The target was a sulfurtransferase from Asterozoa, the group that includes sea stars and brittle stars, and its sequence may represent a single domain. The binding site was a surface of helices and loops, rich in glutamate, against which an 85-residue helical minibinder was modelled.

Target sequence: MSAESSQPPLEDEDHVYYDGLVRRIKSGNLQLIEVRNAPELEATGTIIENICHVPVPELADALHLPDEEFEARYGHRKPQKTDDNVVFTCRIGNRSLKALNIARELGYTKARHYPGGWTEWVKKNKLALPTK

Starting binder: SLEEEIRRLIRELIRINVIKYLGQRLGIKNYRLKARLRELFAEKMKELRELMKEAGLEGYFKEAVREIKREGKREAEEIERRIMQ

A model of the two together, with the target as the first chain:
């Protein structure tokens, strides 16, 4: 890698990294979309309160909904194709990458994903993992 | 009548949204319930579209969706206000 800086970038074309995500949460310039299934969220919680939750299997259908139907169903403004603040998240980055690819095929060309996922978030925020 | 069935289904959808919005406002974290409510909402929304199409009212479907969203939010706010008295 030609970038020899001591720190990774906050974001790049496809990614919002941990520090970038923290900044977006603080500023509010963020549409964070959680794509894990509901039992996983029940077990761990989520990165932010009142997260927009669209599991991967229904993401394509959800993004095809008219704006008002999306909002009525999911309780959040529908992402627009011109938005540069859409970020997908999951447990470890695999499903959020799949979500990113789905969104990109549908014309969300500025969408990104958080590759570290829930596991990185918990580790860096010193949150206890669910013990049952 | 078909119109009565449409009105009943709109009321049911509003009630589902009242529960969703109230849960959001109260900070409820029951994610399985939230997911089930979204699934039920989607099923009934599909049913509403089909009924309105049969009734020749498809042109009013967008307004019905706006009403369901608006009234669900309004009623949830009213319920929260009463609880907090």
């Amino acid at each position: 890698m030609s970038a020899e800086s001591s720190q990774p970038p906050l974001e790049d074309e496809d990614h919002v990294y941990y520090d970038g995500l923290v900044r977006r949460i603080k500023s509010g310039n963020l549409q964070l979309i959680e794509v894990r299934n509901a039992p996983e969220l029940e077990a761990t919680g989520t990165i932010i309160e009142n997260i927009c939750h669209v599991p991967v299997p229904e993401l394509a259908d959800a993004l095809h909904l008219p704006d008002e139907e999306f909002e009525a169903r999911y309780g959040h403004r529908k992402p627009q194709k011109t938005d540069d603040n859409v970020v997908f998240t999951c447990r470890i980055g695999n499903r959020s990458l799949k979500a990113l690819n789905i969104a990109r095929e549908l014309g969300y060309t500025k969408a990104r994903h958080y590759p570290g996922g829930w596991t990185e978030w918990v580790k860096k925020n010193k949150l206890a993992l669910p013990t049952k | 009548s078909l119109e009565e069935e449409i009105r009943r289904l709109i009321r049911e959808l509003i009630r589902i949204n009242v529960i969703k919005y109230l849960g959001q406002r109260l900070g409820i974290k029951n994610y399985r319930l939230k997911a089930r409510l979204r699934e039920l909402f989607a099923e009934k929304m599909k049913e509403l579209r089909e009924l309105m199409k049969e009734a020749g009212l498809e042109g009013y479907f967008k307004e019905a969706v706006r009403e369901i969203k608006r009234e669900g939010k309004r009623e949830a706010e009213e319920i929260e206000r009463r609880i907090m008295q």

One side of the site held target Ala38, Pro39, Leu41 and Glu42, and the other held the helical stretch from target Glu68 to Tyr74. Target loops added Thr46, Asn50, His53 and Gly75. Below, residues belong to the binder unless assigned to the target. Every structure, gain, loss and neutral result is a computational estimate, not a measurement.

## Candidate 1: position 41

Our calculations indicated that Phe41 to Tyr strongly disfavored complex formation relative to the starting design. Phe41, in helix 2, had rested against target Ala72 and Arg73. The variant could not be placed reliably on the target, perhaps because the added hydroxyl found neither room nor a partner.

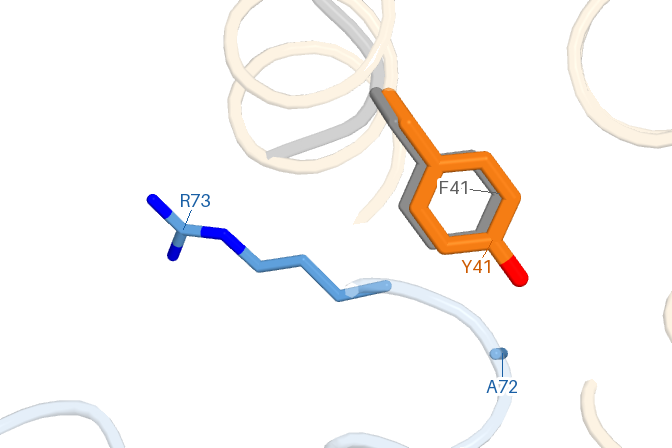
Phe41 to Tyr, overlaid on the earlier pose beside target Ala72 and Arg73, with the old side chain gray, the new one orange and target residues blue. These views use one predicted model apiece and draw its polar contacts as dashes; the discussion ignores those that don't recur across predictions.

## Candidate 2: positions 20 and 21

The variant with Lys20 to Met and Tyr21 to Arg was predicted to gain affinity over the starting design. In helix 1, Lys20 had hydrogen bonded to the backbone of target Ala72 and Arg73, whereas Met20 lay against that arginine. Tyr21 had only grazed the target, and Arg21 made no lasting contact, but Gln24 gained a hydrogen bond to the backbone of target Gly75. An uncharged side chain may suit a neighboring arginine better, although neither change was tested alone. This became the best design so far.

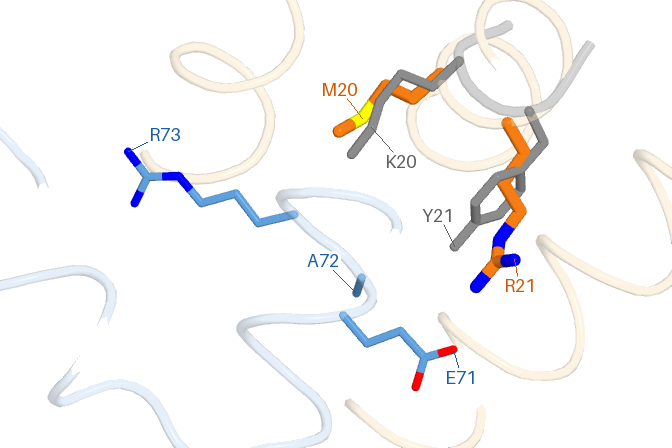
Lys20 to Met and Tyr21 to Arg, with target Glu71, Ala72 and Arg73.

## Candidate 3: position 41

Predicted binding with Phe41 to Val worsened sharply against the best design so far. Valine still reached target Arg73 but no longer target Ala72, and Asn17 lost its hydrogen bond to that alanine's backbone. Together with the tyrosine result, this suggested a close fit for a plain phenyl ring, and Phe41 stayed.

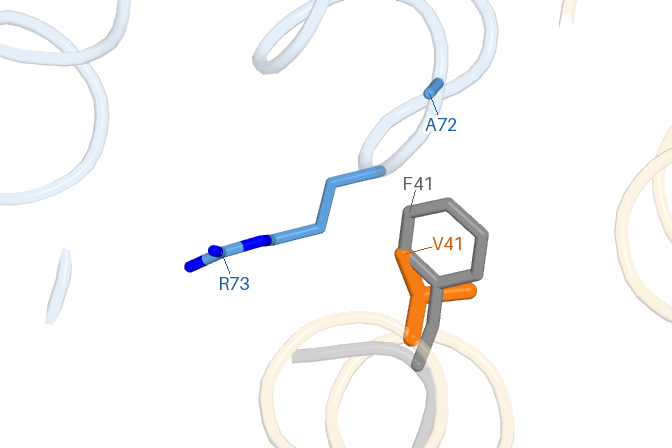
Phe41 to Val, with target Ala72 and Arg73.

## Candidate 4: position 17

Computed affinity after Asn17 to Gln stood above that of the best design so far. Both amides hydrogen bonded from helix 1 to the backbone of target Ala72, and Lys69 now also touched that alanine. The extra methylene may have allowed the same bond with easier geometry. The change was carried forward.

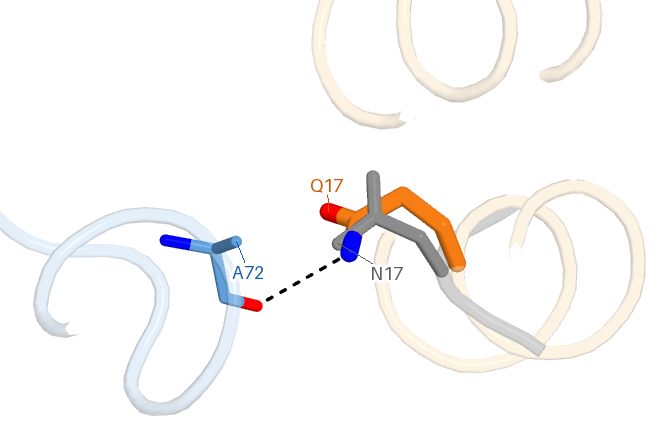
Asn17 to Gln, with target Ala72.

## Candidate 5: position 45

According to the calculations, Met45 to Ile greatly disfavored complex formation. Met45, in helix 2, had no persistent contact with the target, yet the variant yielded no dependable complex. The contacts did not explain this, though a branched side chain might have disturbed the binder's own packing. Met45 was retained.

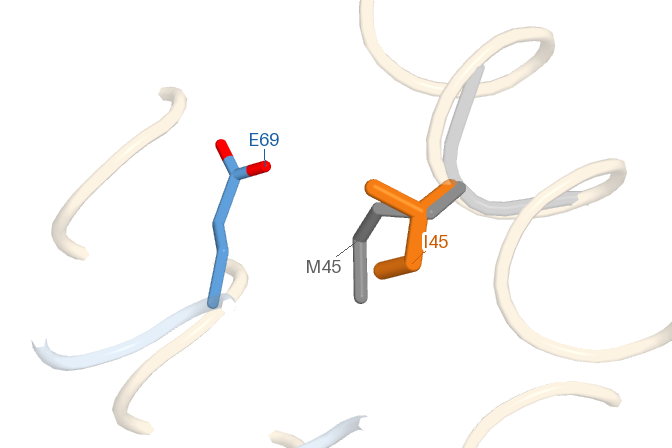
Met45 to Ile, overlaid on the earlier pose near target Glu69.

## Candidate 6: positions 18, 29 and 40

The variant combining Val18 to Thr, Lys29 to Arg and Leu40 to Glu was expected to gain affinity. Positions 18 and 40, in helices 1 and 2, made no stable target contact before or after, and loop residue 29 only brushed target Glu42 in either form. Elsewhere, Gln17 settled against target Ala72, and Arg21 gained a hydrogen bond to that residue's backbone. The benefit thus seemed indirect and could not be assigned to one change. All three joined the best design so far.

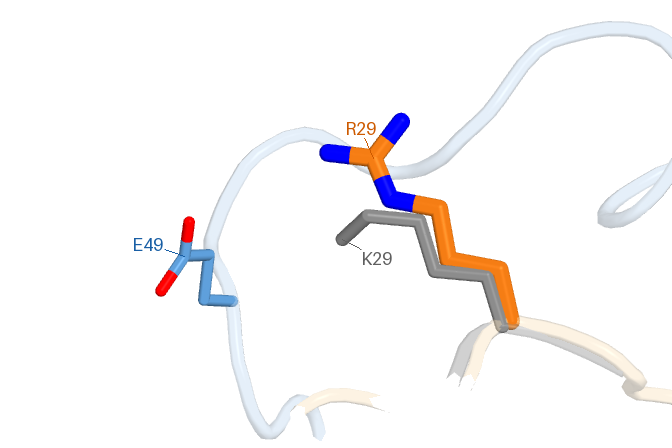
Lys29 to Arg, with target Glu49.

## Candidate 7: positions 21, 29 and 42

Modelled binding with Arg21 to Phe, Arg29 to Asn and Ala42 to Asp worsened greatly, and no trustworthy pose emerged. Phenylalanine could not supply Arg21's hydrogen bond, and aspartate put a charge where the small Ala42 of helix 2 had met target Arg73. Any of the changes could have contributed, and none was kept.

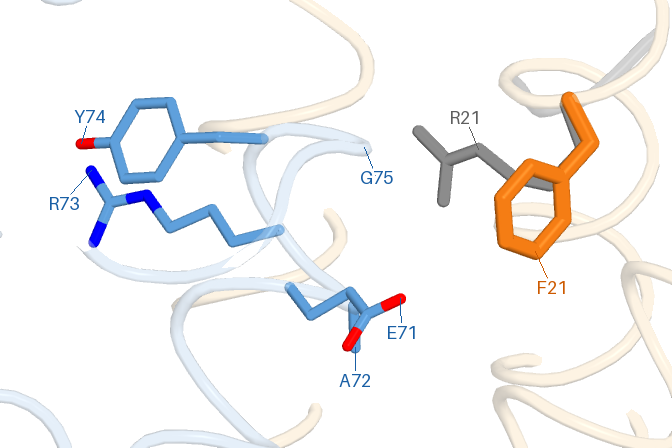
Arg21 to Phe, overlaid on the earlier pose beside target Glu71 through Gly75.

## Candidate 8: position 31

Predicted affinity after Tyr31 to Asn stood far below that of the best design so far. Tyr31, early in helix 2, had covered target Ala38, Leu41, Glu42 and Thr46, while its backbone hydrogen bonded to that glutamate. The variant had no reliable placement, probably because a small amide could not replace the ring's broad surface. It was dropped.

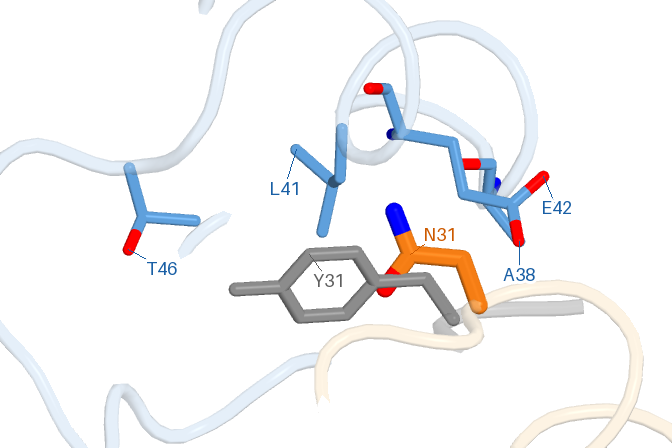
Tyr31 to Asn, overlaid on the earlier pose beside target Ala38, Leu41, Glu42 and Thr46.

## Candidate 9: positions 21 and 31

Our calculations indicated that Arg21 to Tyr with Tyr31 to Phe strongly disfavored the complex, leaving its arrangement uncertain. Position 31 kept its ring but lost its hydroxyl, while position 21 lost the arginine that bonded to target Ala72. The pair was discarded without showing whether the hydroxyl itself mattered.

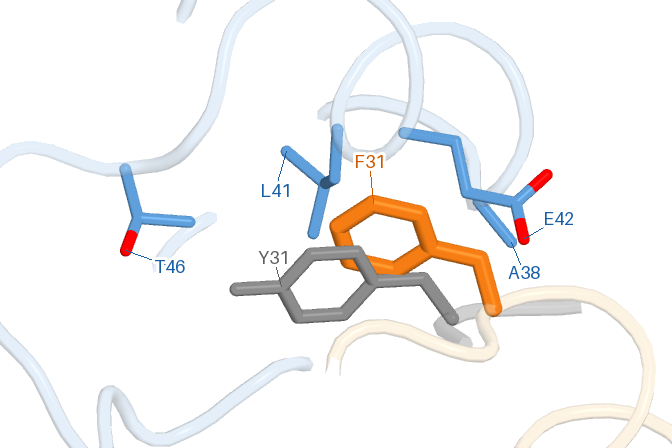
Tyr31 to Phe, overlaid on the earlier pose beside target Ala38, Leu41, Glu42 and Thr46.

## Candidate 10: positions 38 and 42

The variant with Arg38 to Lys and Ala42 to Arg was predicted to lose much of its affinity. From helix 2, Arg38 had hydrogen bonded to target His53 and lain against target Arg73 and Tyr74. An arginine at position 42 might also have crowded and repelled target Arg73, but there was no credible pose to check. Neither change was kept.

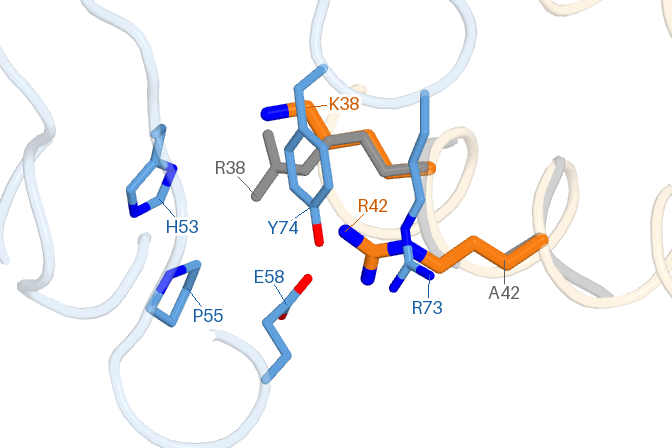
Arg38 to Lys and Ala42 to Arg, overlaid on the earlier pose near target His53, Arg73 and Tyr74.

## Candidate 11: position 69

Computed binding with Lys69 to Phe worsened severely. Lys69, in helix 3, had formed salt bridges with target Glu68 and Glu71. Phenylalanine preserved the packing against target Glu71 and Ala72 but could not pair with either acid, and the hydrogen bonds from Arg21 and Arg38 disappeared too. Packing alone seemed insufficient here, and Lys69 stayed.

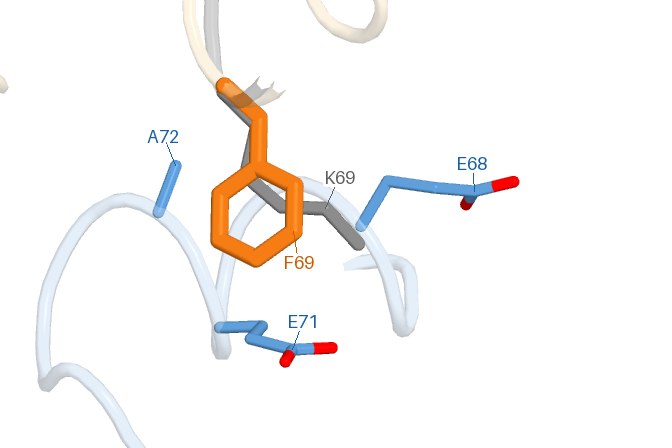
Lys69 to Phe, with target Glu68, Glu71 and Ala72.

## Candidate 12: positions 17, 30 and 32

After Gln17 to Glu, Asn30 to Arg and Arg32 to Leu, modelled affinity stood far below that of the best design so far. The binder shifted, and Glu17 lost hold of target Ala72, plausibly because a carboxylate cannot donate a hydrogen bond to a backbone carbonyl. Leu32, in helix 2, touched target Ala38 and Pro39 but lacked Arg32's salt bridge to target Glu42. Loop residue 30 remained peripheral. The set was rejected, its individual effects unresolved.

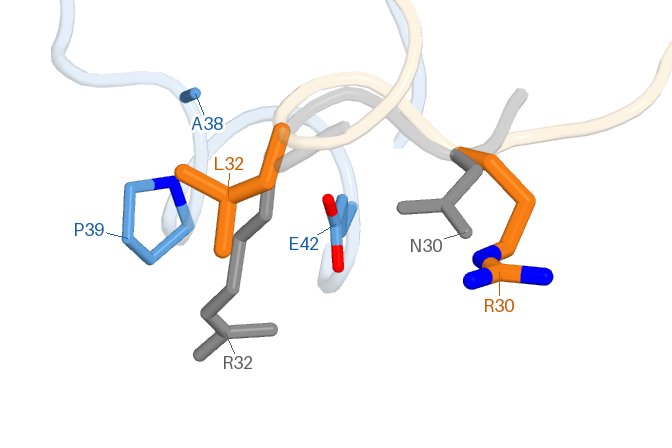
Arg32 to Leu and Asn30 to Arg, with target Ala38, Pro39 and Glu42.

## Candidate 13: position 38

The calculations indicated that Arg38 to Lys alone strongly disfavored complex formation, and no convincing pose was found. Positive charge was therefore not enough. Arginine's longer reach and flat guanidinium group probably fitted better among target His53, Arg73 and Tyr74, and it was retained.

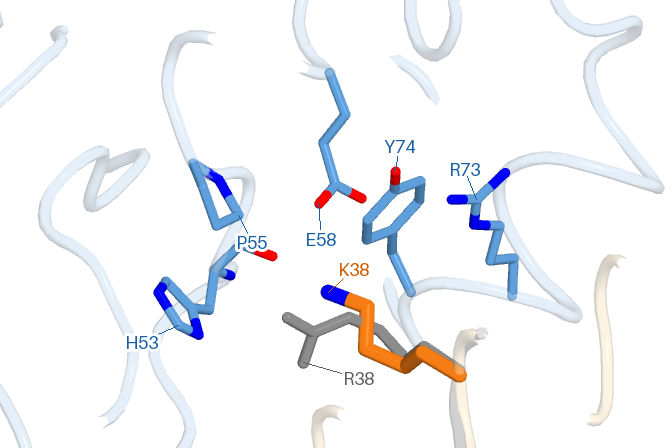
Arg38 to Lys, overlaid on the earlier pose near target His53, Arg73 and Tyr74.

## Candidate 14: positions 24 and 32

The variant with Gln24 to Ser and Arg32 to Val was expected to lose affinity. In helix 1, the shorter serine kept a hydrogen bond to target Asn50 but no longer reached target Gly75. Valine, like leucine earlier, touched target Ala38 and Pro39 while giving up the salt bridge to target Glu42. Either loss could have mattered, and both changes were dropped.

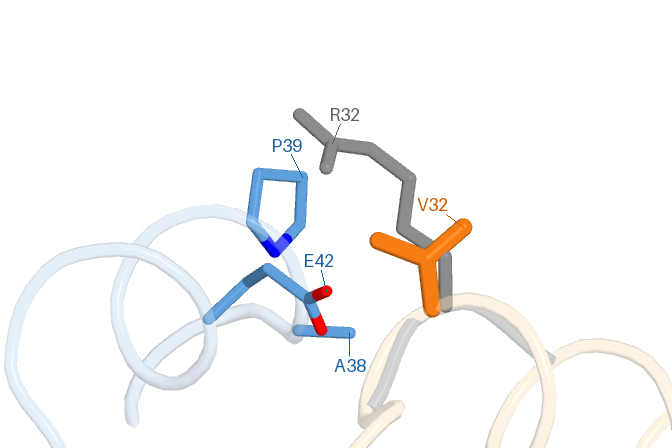
Arg32 to Val, with target Ala38, Pro39 and Glu42.

## Candidate 15: positions 61 and 66

Predicted binding with Phe61 to Tyr and Arg66 to Gly held about steady. In helix 3, Tyr61 kept the ring against target Glu69 and added a hydrogen bond to it, but Arg49 lost its salt bridge to the same acid. Gly66 also gave up Arg66's contact with target Glu68. Gains and losses may have cancelled, and the best design so far was unchanged.

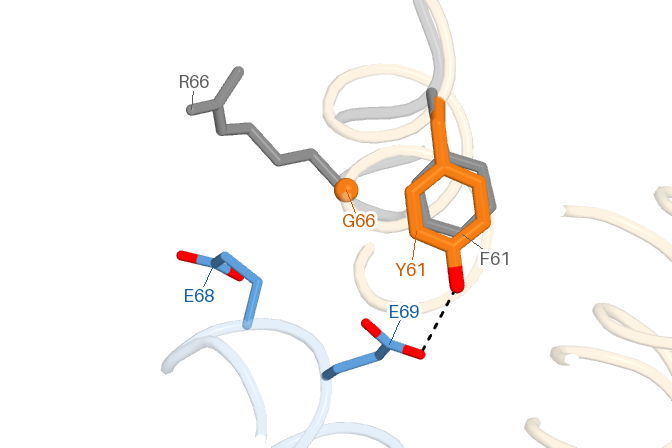
Phe61 to Tyr and Arg66 to Gly, with target Glu68 and Glu69.

## Candidate 16: position 69

Computed affinity after Lys69 to Asn stood below that of the best design so far. Asparagine exchanged the lysine's salt bridges for a hydrogen bond to the backbone of target Glu68. Arg21 and Arg66 paired with the freed acids, but helix 1 lost contacts with target Ala72 and Arg73. The compensation appeared incomplete, and Lys69 remained.

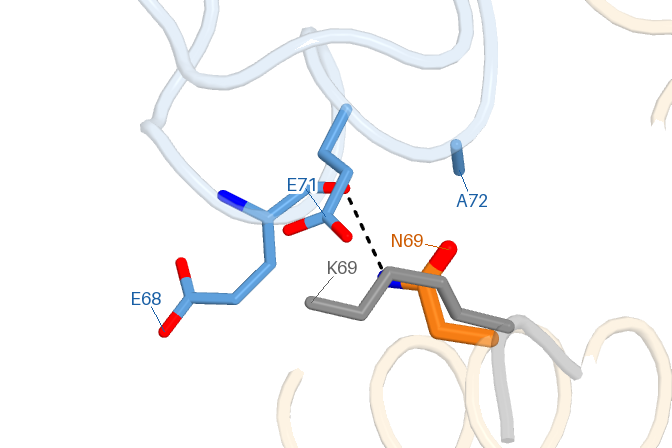
Lys69 to Asn, with target Glu68, Glu71 and Ala72.

## Candidate 17: position 69

Our calculations indicated that Lys69 to Arg was roughly neutral toward complex formation. Arginine maintained the salt bridge to target Glu71, while Arg66 took over the one to target Glu68. This supported a preference for positive charge here, but the change was not carried forward.

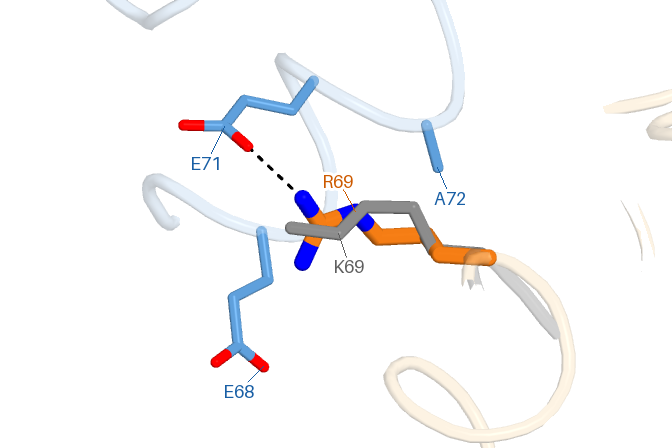
Lys69 to Arg, with target Glu68, Glu71 and Ala72.

## Candidate 18: positions 21, 38 and 69

The variant with Arg21 to Tyr, Arg38 to Lys and Lys69 to Ile was predicted to lose a great deal of affinity. Tyr21 lacked the hydrogen bond to target Ala72, and Ile69 offered packing without salt bridges. Lys38 did reach target His53, Arg73 and Tyr74 here, although its earlier result cautioned against calling it harmless. None of the changes was adopted.

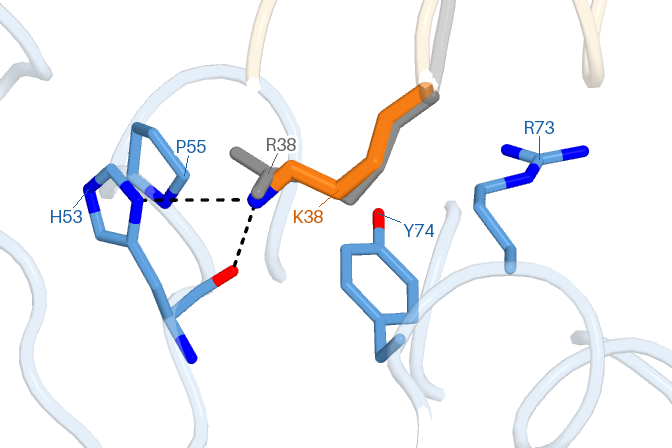
Arg38 to Lys, with target His53, Pro55, Arg73 and Tyr74.

## The resulting design

Candidate 6 was the best overall, with a confidently modelled interface and far better predicted binding than the start. It carried Asn17 to Gln, Val18 to Thr, Lys20 to Met, Tyr21 to Arg, Lys29 to Arg and Leu40 to Glu.

Final binder: SLEEEIRRLIRELIRIQTIMRLGQRLGIRNYRLKARLREEFAEKMKELRELMKEAGLEGYFKEAVREIKREGKREAEEIERRIMQ

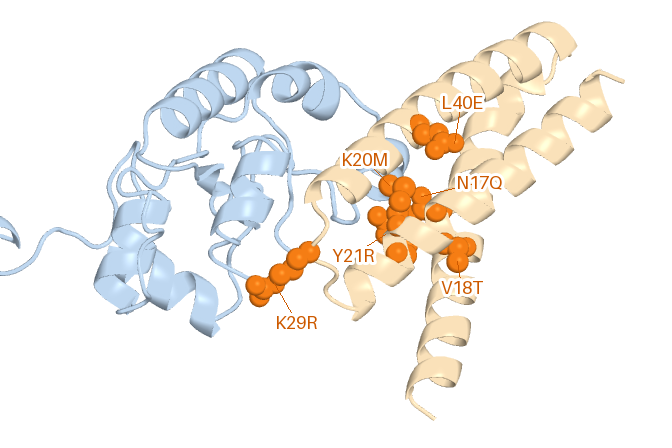
The final complex, with the target pale blue, the binder pale orange and side chains that differ from the start as orange spheres.

## What the target wants

The predictions favored preserving the anchors of helix 2: Tyr31 across the patch around target Leu41, Arg38 beside target His53, and Phe41 against target Ala72 and Arg73. In helix 3, they favored lysine or arginine at position 69, facing target Glu68 and Glu71. In helix 1, they favored glutamine at position 17, bonded to the backbone of target Ala72. Support for Met20, Arg21, Gln24, Arg32 and the small Ala42 was less direct, coming from contacts and combined changes.

The predictions argued against shrinking the aromatic anchors or removing the charge at position 69. They also warned against assuming that similar side chains are interchangeable, since Phe41 to Tyr, Arg38 to Lys and Met45 to Ile each carried a large computed cost.